The surface covered by the binder runs from an exposed β-strand to a neighbouring helix on a bacterial flagellar FlbD family protein. Greasy side chains and charged ones lie close together here, and the binder is a 73-residue minibinder.

Target sequence: MIQITRLDHTPLVINCDLIEMIEATPDTLLSLTTGRKVLVKESVAEVVARVVAHKQRVLGHPAALKAEGDPPRHPAPGAA

Starting binder: SPSGPRVPMPPLFGNEANFREAVRQAVRVVRRIRSEAEKRLLVAALRILYASAARARGIEPRRFLRALDRAVQ

The two are predicted to dock like this:
Amino acid sequence: MIQITRLDHTPLVINCDLIEMIEATPDTLLSLTTGRKVLVKESVAEVVARVVAHKQRVLGHPAALKAEGDPPRHPAPGAA
Amino acid sequence: SPSGPRVPMPPLFGNEANFREAVRQAVRVVRRIRSEAEKRLLVAALRILYASAARARGIEPRRFLRALDRAVQ
Repeated sequence: MIQITRLDHTPLVINCDLIEMIEATPDTLLSLTTGRKVLVKESVAEVVARVVAHKQRVLGHPAALKAEGDPPRHPAPGAA
Repeated sequence: SPSGPRVPMPPLFGNEANFREAVRQAVRVVRRIRSEAEKRLLVAALRILYASAARARGIEPRRFLRALDRAVQ
């Protein structure tokens, strides 16, 4: 879940896995897999950055992955 | 209002061919972004998102990560 801002300045919390497309306009348009479209005040880059920050927290700390000491055999593992 | 590029996020479903197509479209769109700062930030973020999605589904991300890296070159 990430928080973004509607054009009326109200906060919106969304499941970022539902975001299918992000379109750069004067405002940013999120197209969701449900068919909904949402205009937000954050830029494309800012929305994507918030999605990344959320994914990094959920997937665990980078230090925890290094502490495993067993890197994947594929560079961006496909080592699942 | 919308006249800018449409950036695809990693597909929730599909196989490796679906990932490759989405990355190919993302690369083409990223190269059309007017702001170099936004382009570089977006590509860095998409690398993380696509790699995470590929790993979760057992898809080798090597090829499309290289394509994203070249988009900022």

All structures and effects on binding described here come from computer prediction, and none from measurement at the bench. Each variant is built on the best design so far, the incumbent, and compared with it. At the outset, the model cannot place the binder on the target with confidence.

## Isoleucine at 41

Binder L41, in the second helix, has no known partners while the placement is uncertain. What does L41I do?

Predicted binding is essentially unchanged, and the starting design stays. I41 makes no consistent contact with the target, so moving the branch point of this side chain appears to offer little.

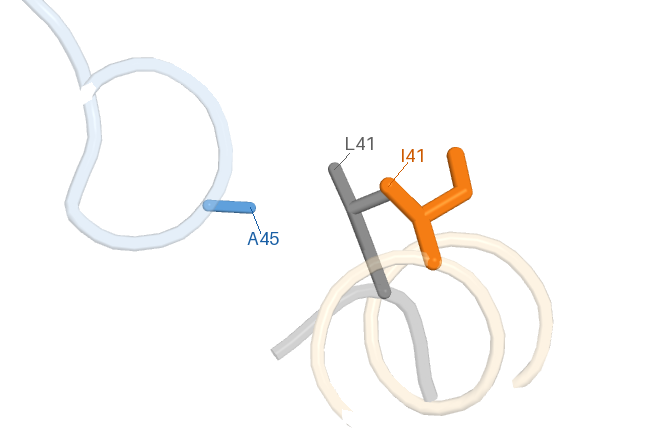
L41I near target A45, with the old side chain gray, the new one orange and target residues blue. Throughout, dashed lines are the polar contacts of just the one model drawn; the description keeps to bonds found in a majority of the models.

## Glutamate at 2

Binder P2 lies in the opening loop, likewise without assignable contacts. Does P2E, trading a rigid ring for a negative charge, make a difference?

The modelled interaction stays about the same, and the change is dropped. E2 finds no lasting partner on the target.

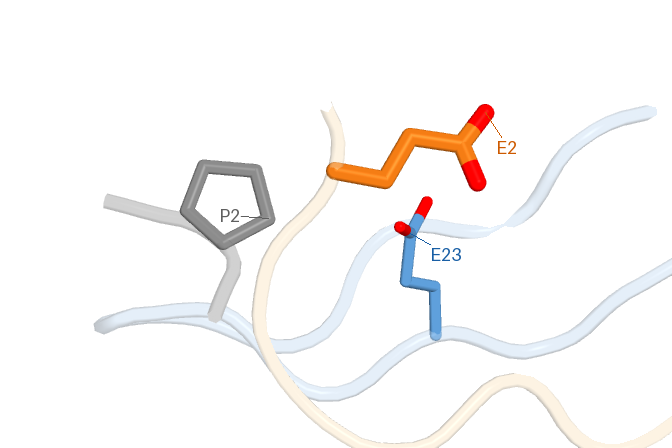
P2E near target E23, with the old binder laid onto the new pose.

## Arginine at 51

Binder A51 is a small residue in the second helix, its contacts also unknown. What follows from A51R?

Predicted binding is improved, and this variant becomes the incumbent, with a placement whose contacts can now be read. R51 itself has no steady hold on the target, so contacts do not explain the gain. An indirect effect on the binder's fold or charge is possible.

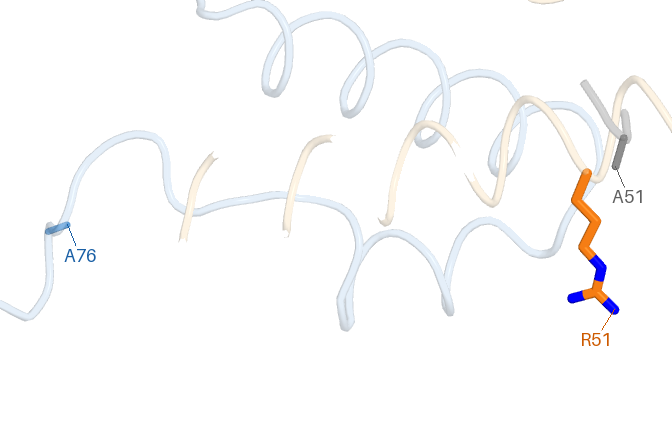
A51R beside target A76.

## Lysine at 5, methionine at 48

Binder P5, in a loop, makes a backbone hydrogen bond with target A24, while binder I48, in the second helix, rests against target V52. How do P5K and I48M fare together?

The modelled interaction gets much weaker, and the binder no longer has a reliable placement. Lysine may loosen the loop, or flexible methionine may fit the valine less well, but the pair cannot be separated. Neither is kept.

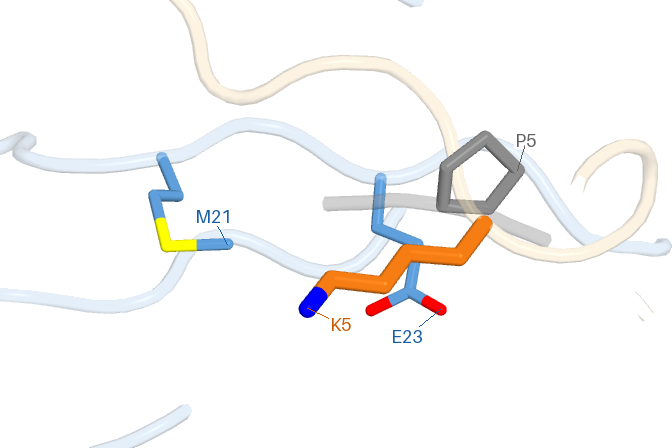
P5K with target M21 and E23.

## Glutamine at 71

Binder A71, in the third helix, makes no consistent target contact. Does A71Q matter?

The variant scores below the incumbent. Q71 is also out of contact, yet the interface shifts. Binder P5 and L12 pick up packing on target A24 and D17, respectively, while binder E38, L41 and L42 lose their links to target S43, A49 and V44. The effect seems indirect, and alanine stays.

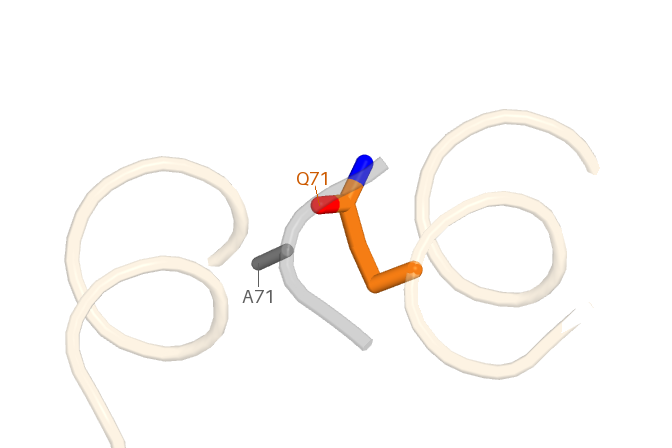
A71Q, with no target residue close enough to draw.

## Glutamate at 42

From the second helix, binder L42 nestles against target V44, A45 and V48. What happens with L42E?

Predicted binding is sharply reduced, and the model loses confidence in the placement. The likely reason is that a carboxylate gives up water to enter this nonpolar patch and gets little in return. Nearby target E46 could add repulsion. Leucine is retained.

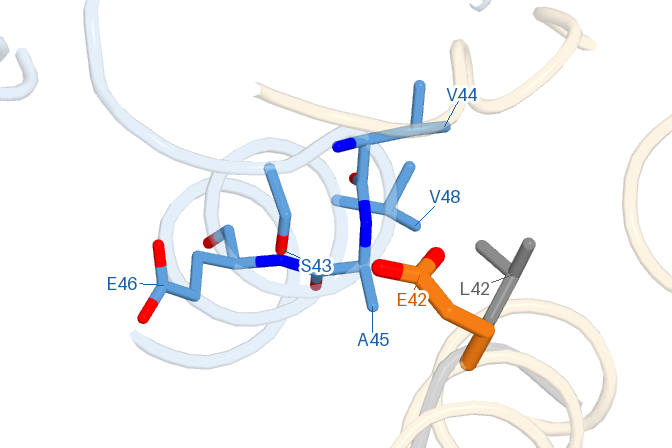
L42E laid onto the earlier design's pose, with target S43, V44, A45, E46 and V48.

## Methionine at 7, asparagine at 41

Binder V7 sits in a strand, hydrogen-bonding through its backbone to target I22 and touching target V44. Binder L41 lies against target A45 and A49. What comes of V7M with L41N?

Predicted binding is weaker, and the incumbent stands. M7 keeps the backbone bond but loses V44, and polar N41 has no regular partner. Both positions give up nonpolar packing, so either could account for the decline.

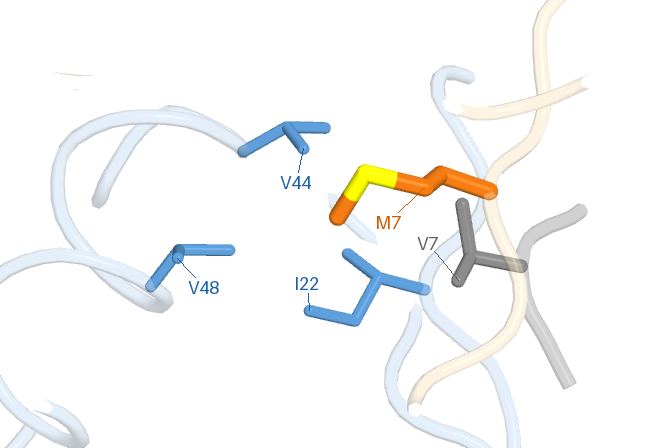
V7M with target I22, V44 and V48.

## Proline at 6, isoleucine at 41

Binder R6, in the strand, lies across target M21 and E23 and forms a salt bridge with the latter. Binder L41 still meets target A45 and A49. Where do R6P and L41I take the design?

The pair scores below the incumbent and is dropped. P6 touches the same two residues without the salt bridge, and I41 loses steady contact. Binder P8 also leaves target M21, and binder E38 loses its hydrogen bond to target S43. With several losses at once, neither change can be singled out.

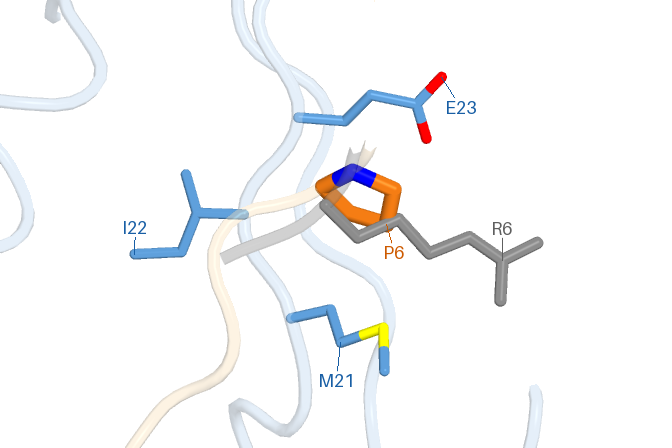
R6P with target M21, I22 and E23, the old binder laid onto the new pose.

## Leucine at 25

Binder Q25, in the first helix, only grazes target M21. How does Q25L fare beside that methionine?

The modelled interaction gets weaker and the placement becomes uncertain, so glutamine remains. So faint a contact hardly explains this. Perhaps the position is exposed enough to suit a polar side chain.

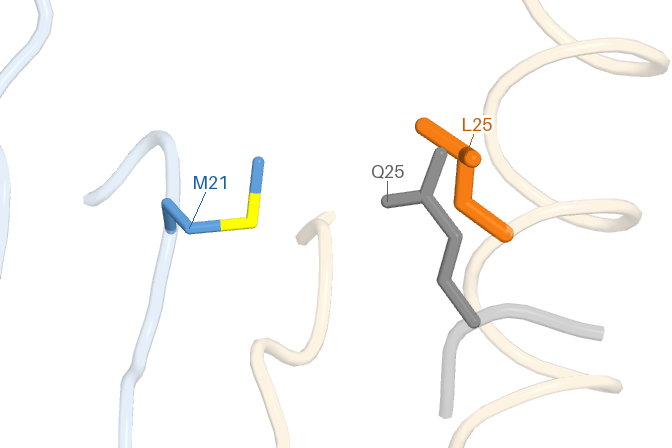
Q25L beside target M21.

## Tyrosines at 5 and 6

Binder P5 shares a backbone hydrogen bond with target A24, and binder R6 covers target M21 and salt-bridges to E23. What is the effect of P5Y with R6Y?

Predicted binding is reduced, and the pair is set aside. Y5 keeps the backbone bond and reaches target V44, while Y6 covers M21 and E23 without a salt bridge. Meanwhile binder P8, E38 and L41 lose target M21, S43 and A45, respectively. The added bulk may shift the binder at a cost greater than the new contact repays.

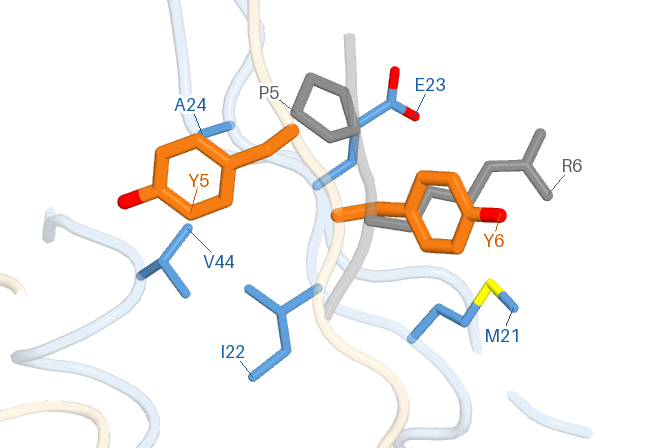
R6Y and P5Y with target M21, I22, E23, A24 and V44.

## Arginine at 9

Binder M9, in the loop after the strand, touches target I19, E20, I22 and V51, and its backbone hydrogen-bonds to E20. With an acid so close, what does M9R do?

This variant scores far below the incumbent and has no dependable placement. Three of methionine's four partners are hydrophobic, and burying a charge among them probably costs more than any attraction to E20 can return. Methionine stays.

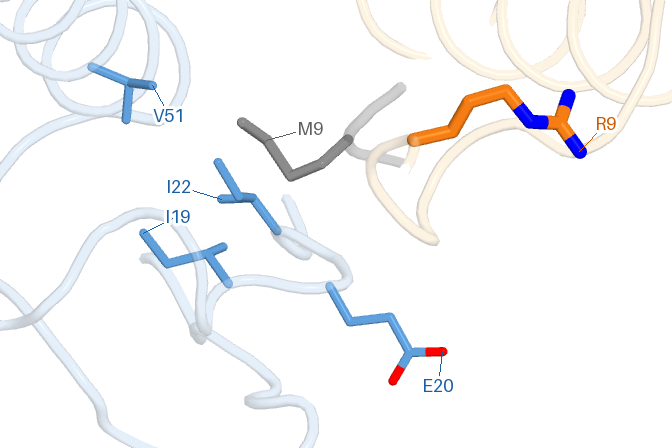
M9R laid onto the earlier design's pose, with target I19, E20, I22 and V51.

## Tyrosine at 6, arginine at 44

Binder R6 has its packing on target M21 and E23 and its salt bridge, whereas binder A44, in the second helix, has no regular target partner. How does R6Y combine with A44R?

Predicted binding is much stronger, and both changes enter the incumbent. Y6 lies on M21 and E23, and R44 makes no steady contact. Binder V29 and E38 gain packing on target A24 and A45, while binder P8 and M9 lose target M21 and V51.

The salt bridge is evidently dispensable in this combination. Yet R6Y also appears in the lower-scoring pair with P5Y, and neither it nor A44R is tested alone, so the credit belongs to the two together.

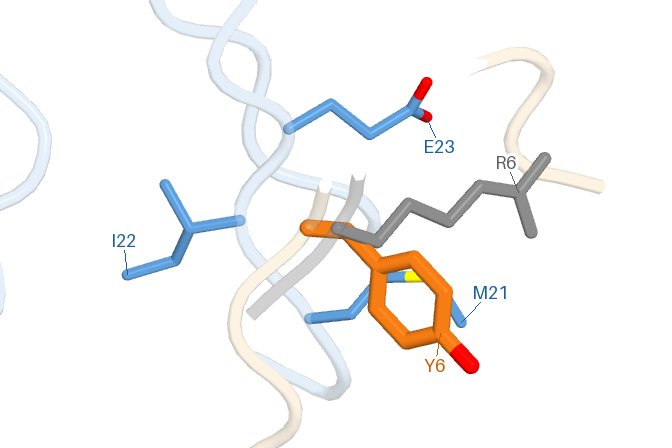
R6Y with target M21, I22 and E23.

## Valine at 46

Binder L46, in the second helix, presses on target V48. What does the shorter side chain of L46V bring?

The modelled interaction gets stronger, making this the incumbent. V46 only brushes V48, but binder M9 regains target V51 and binder P11 settles onto target I19 and T33. The recent contacts of binder V29 and E38 disappear. Less bulk here may let the binder sit so that its loop fits more closely.

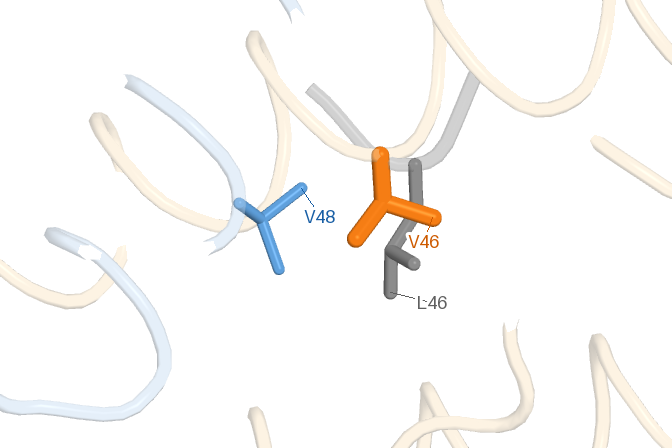
L46V beside target V48.

## Methionine at 46

Binder V46 has just that light touch on target V48. What happens when V46M lengthens it?

Predicted binding is far weaker, so valine stays. M46 also merely skims V48. Binder S3 and G4 gain hydrogen bonds to target E23, but binder P11 loses target I19 and T33, and binder L12 loses target E20. Taken with the leucine result, this suggests that a longer side chain at 46 unseats the loop.

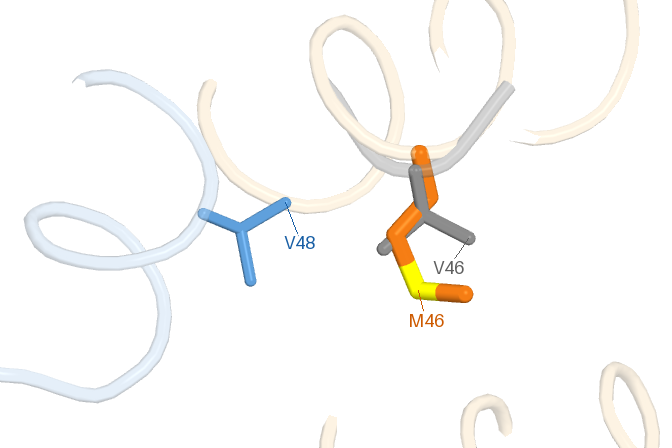
V46M beside target V48.

## Proline at 7

Binder V7 pairs its backbone with target I22 and leans on target V44. What does V7P do to this arrangement?

The modelled interaction gets far weaker, with no trustworthy placement, and the change is dropped. Proline has no backbone NH to donate and fits poorly within a paired strand, so it probably disrupts the pairing with I22.

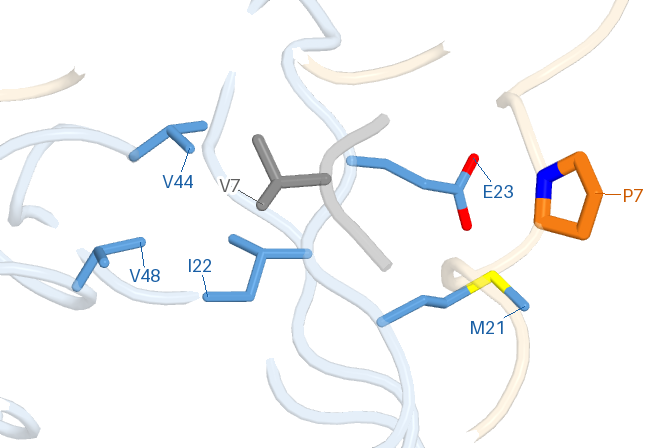
V7P laid onto the earlier design's pose, with target M21, I22, E23, V44 and V48.

## Valine at 42, alanine at 51

Binder L42 covers target V44, A45 and V48, while binder R51 has no steady partner. What results from L42V with R51A?

The variant scores far below the incumbent, and its placement is uncertain. Valine may be too short to fill the patch, but R51A also reverses an earlier gain, so the loss cannot be pinned on position 42. Neither change is kept.

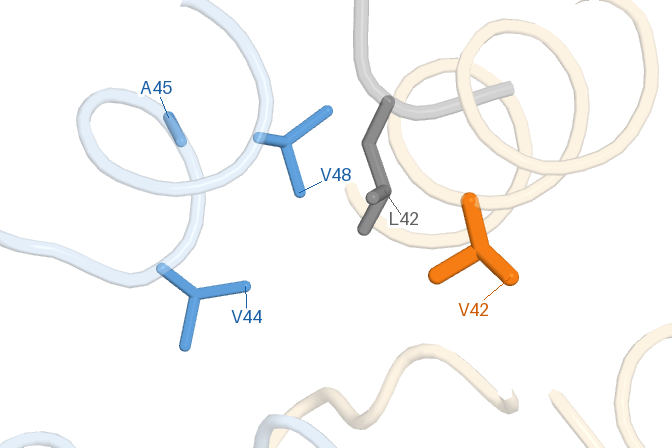
L42V with target V44, A45 and V48.

## Valine at 12

In the loop, binder L12 rests on target E20 and M21. How does L12V compare?

Predicted binding is reduced, and leucine stays. V12 makes no consistent contact, binder M9 loses target V51, and binder P11 loses target I19 and T33. Binder V29 gains target A24 and V44, and binder E38 gains target A45, apparently without making up the difference. Leucine's reach probably helps hold the loop in place.

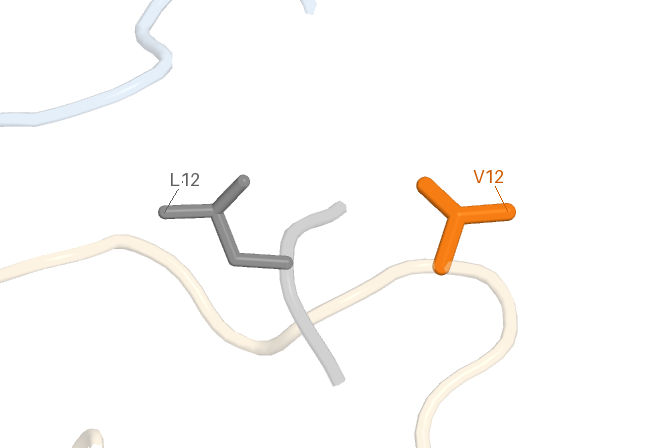
L12V with the old binder laid onto the new pose and no target residue close enough to draw.

## What this target asks of a binder

The best design carries R6Y, A44R, L46V and A51R. It scores far above the start, and its predicted interface is confident.

Final binder: SPSGPYVPMPPLFGNEANFREAVRQAVRVVRRIRSEAEKRLLVRAVRILYRSAARARGIEPRRFLRALDRAVQ

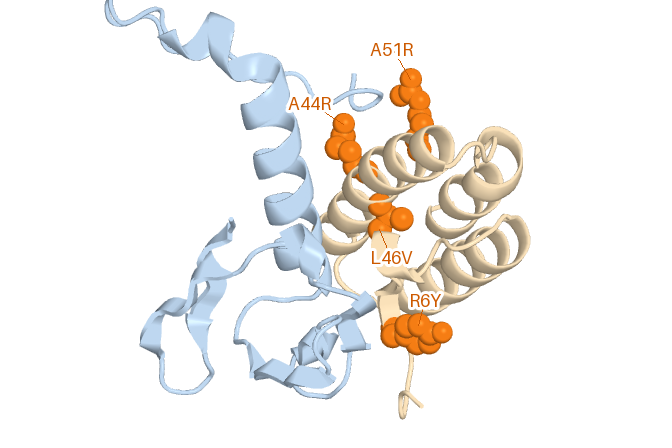
The whole final complex, with the target pale blue, the binder pale orange and side chains that differ from the start as orange spheres.

The predictions favor a binder that pairs with the target's strand, through backbone hydrogen bonds from binder P5, V7 and M9 to target A24, I22 and E20. Position 7 suits a strand-forming residue such as valine, and 9 a long, uncharged side chain reaching target I19, I22 and V51. Binder P2 and Y6 cover target M21 and E23, P11 meets target I19 and T33, and 12 does better with leucine than valine against target E20 and M21.

Along the target's helix, the predictions favor nonpolar packing. Binder L42 covers target V44, A45 and V48, supported by binder L41, A45, I48 and L49 along the stretch to target K55, while binder E38 hydrogen-bonds to target S43. Compact valine does best of the residues tried at 46. Arginine is favored at 51, and at 44 in company with Y6, although neither arginine holds the target directly.

The changes to avoid, by these predictions, are charges at binder 9 or 42, proline at 7, a long side chain at 46, leucine at 25 and glutamine at 71. New contacts deserve caution when they come at the expense of the loop's fit around binder residues 9 to 12.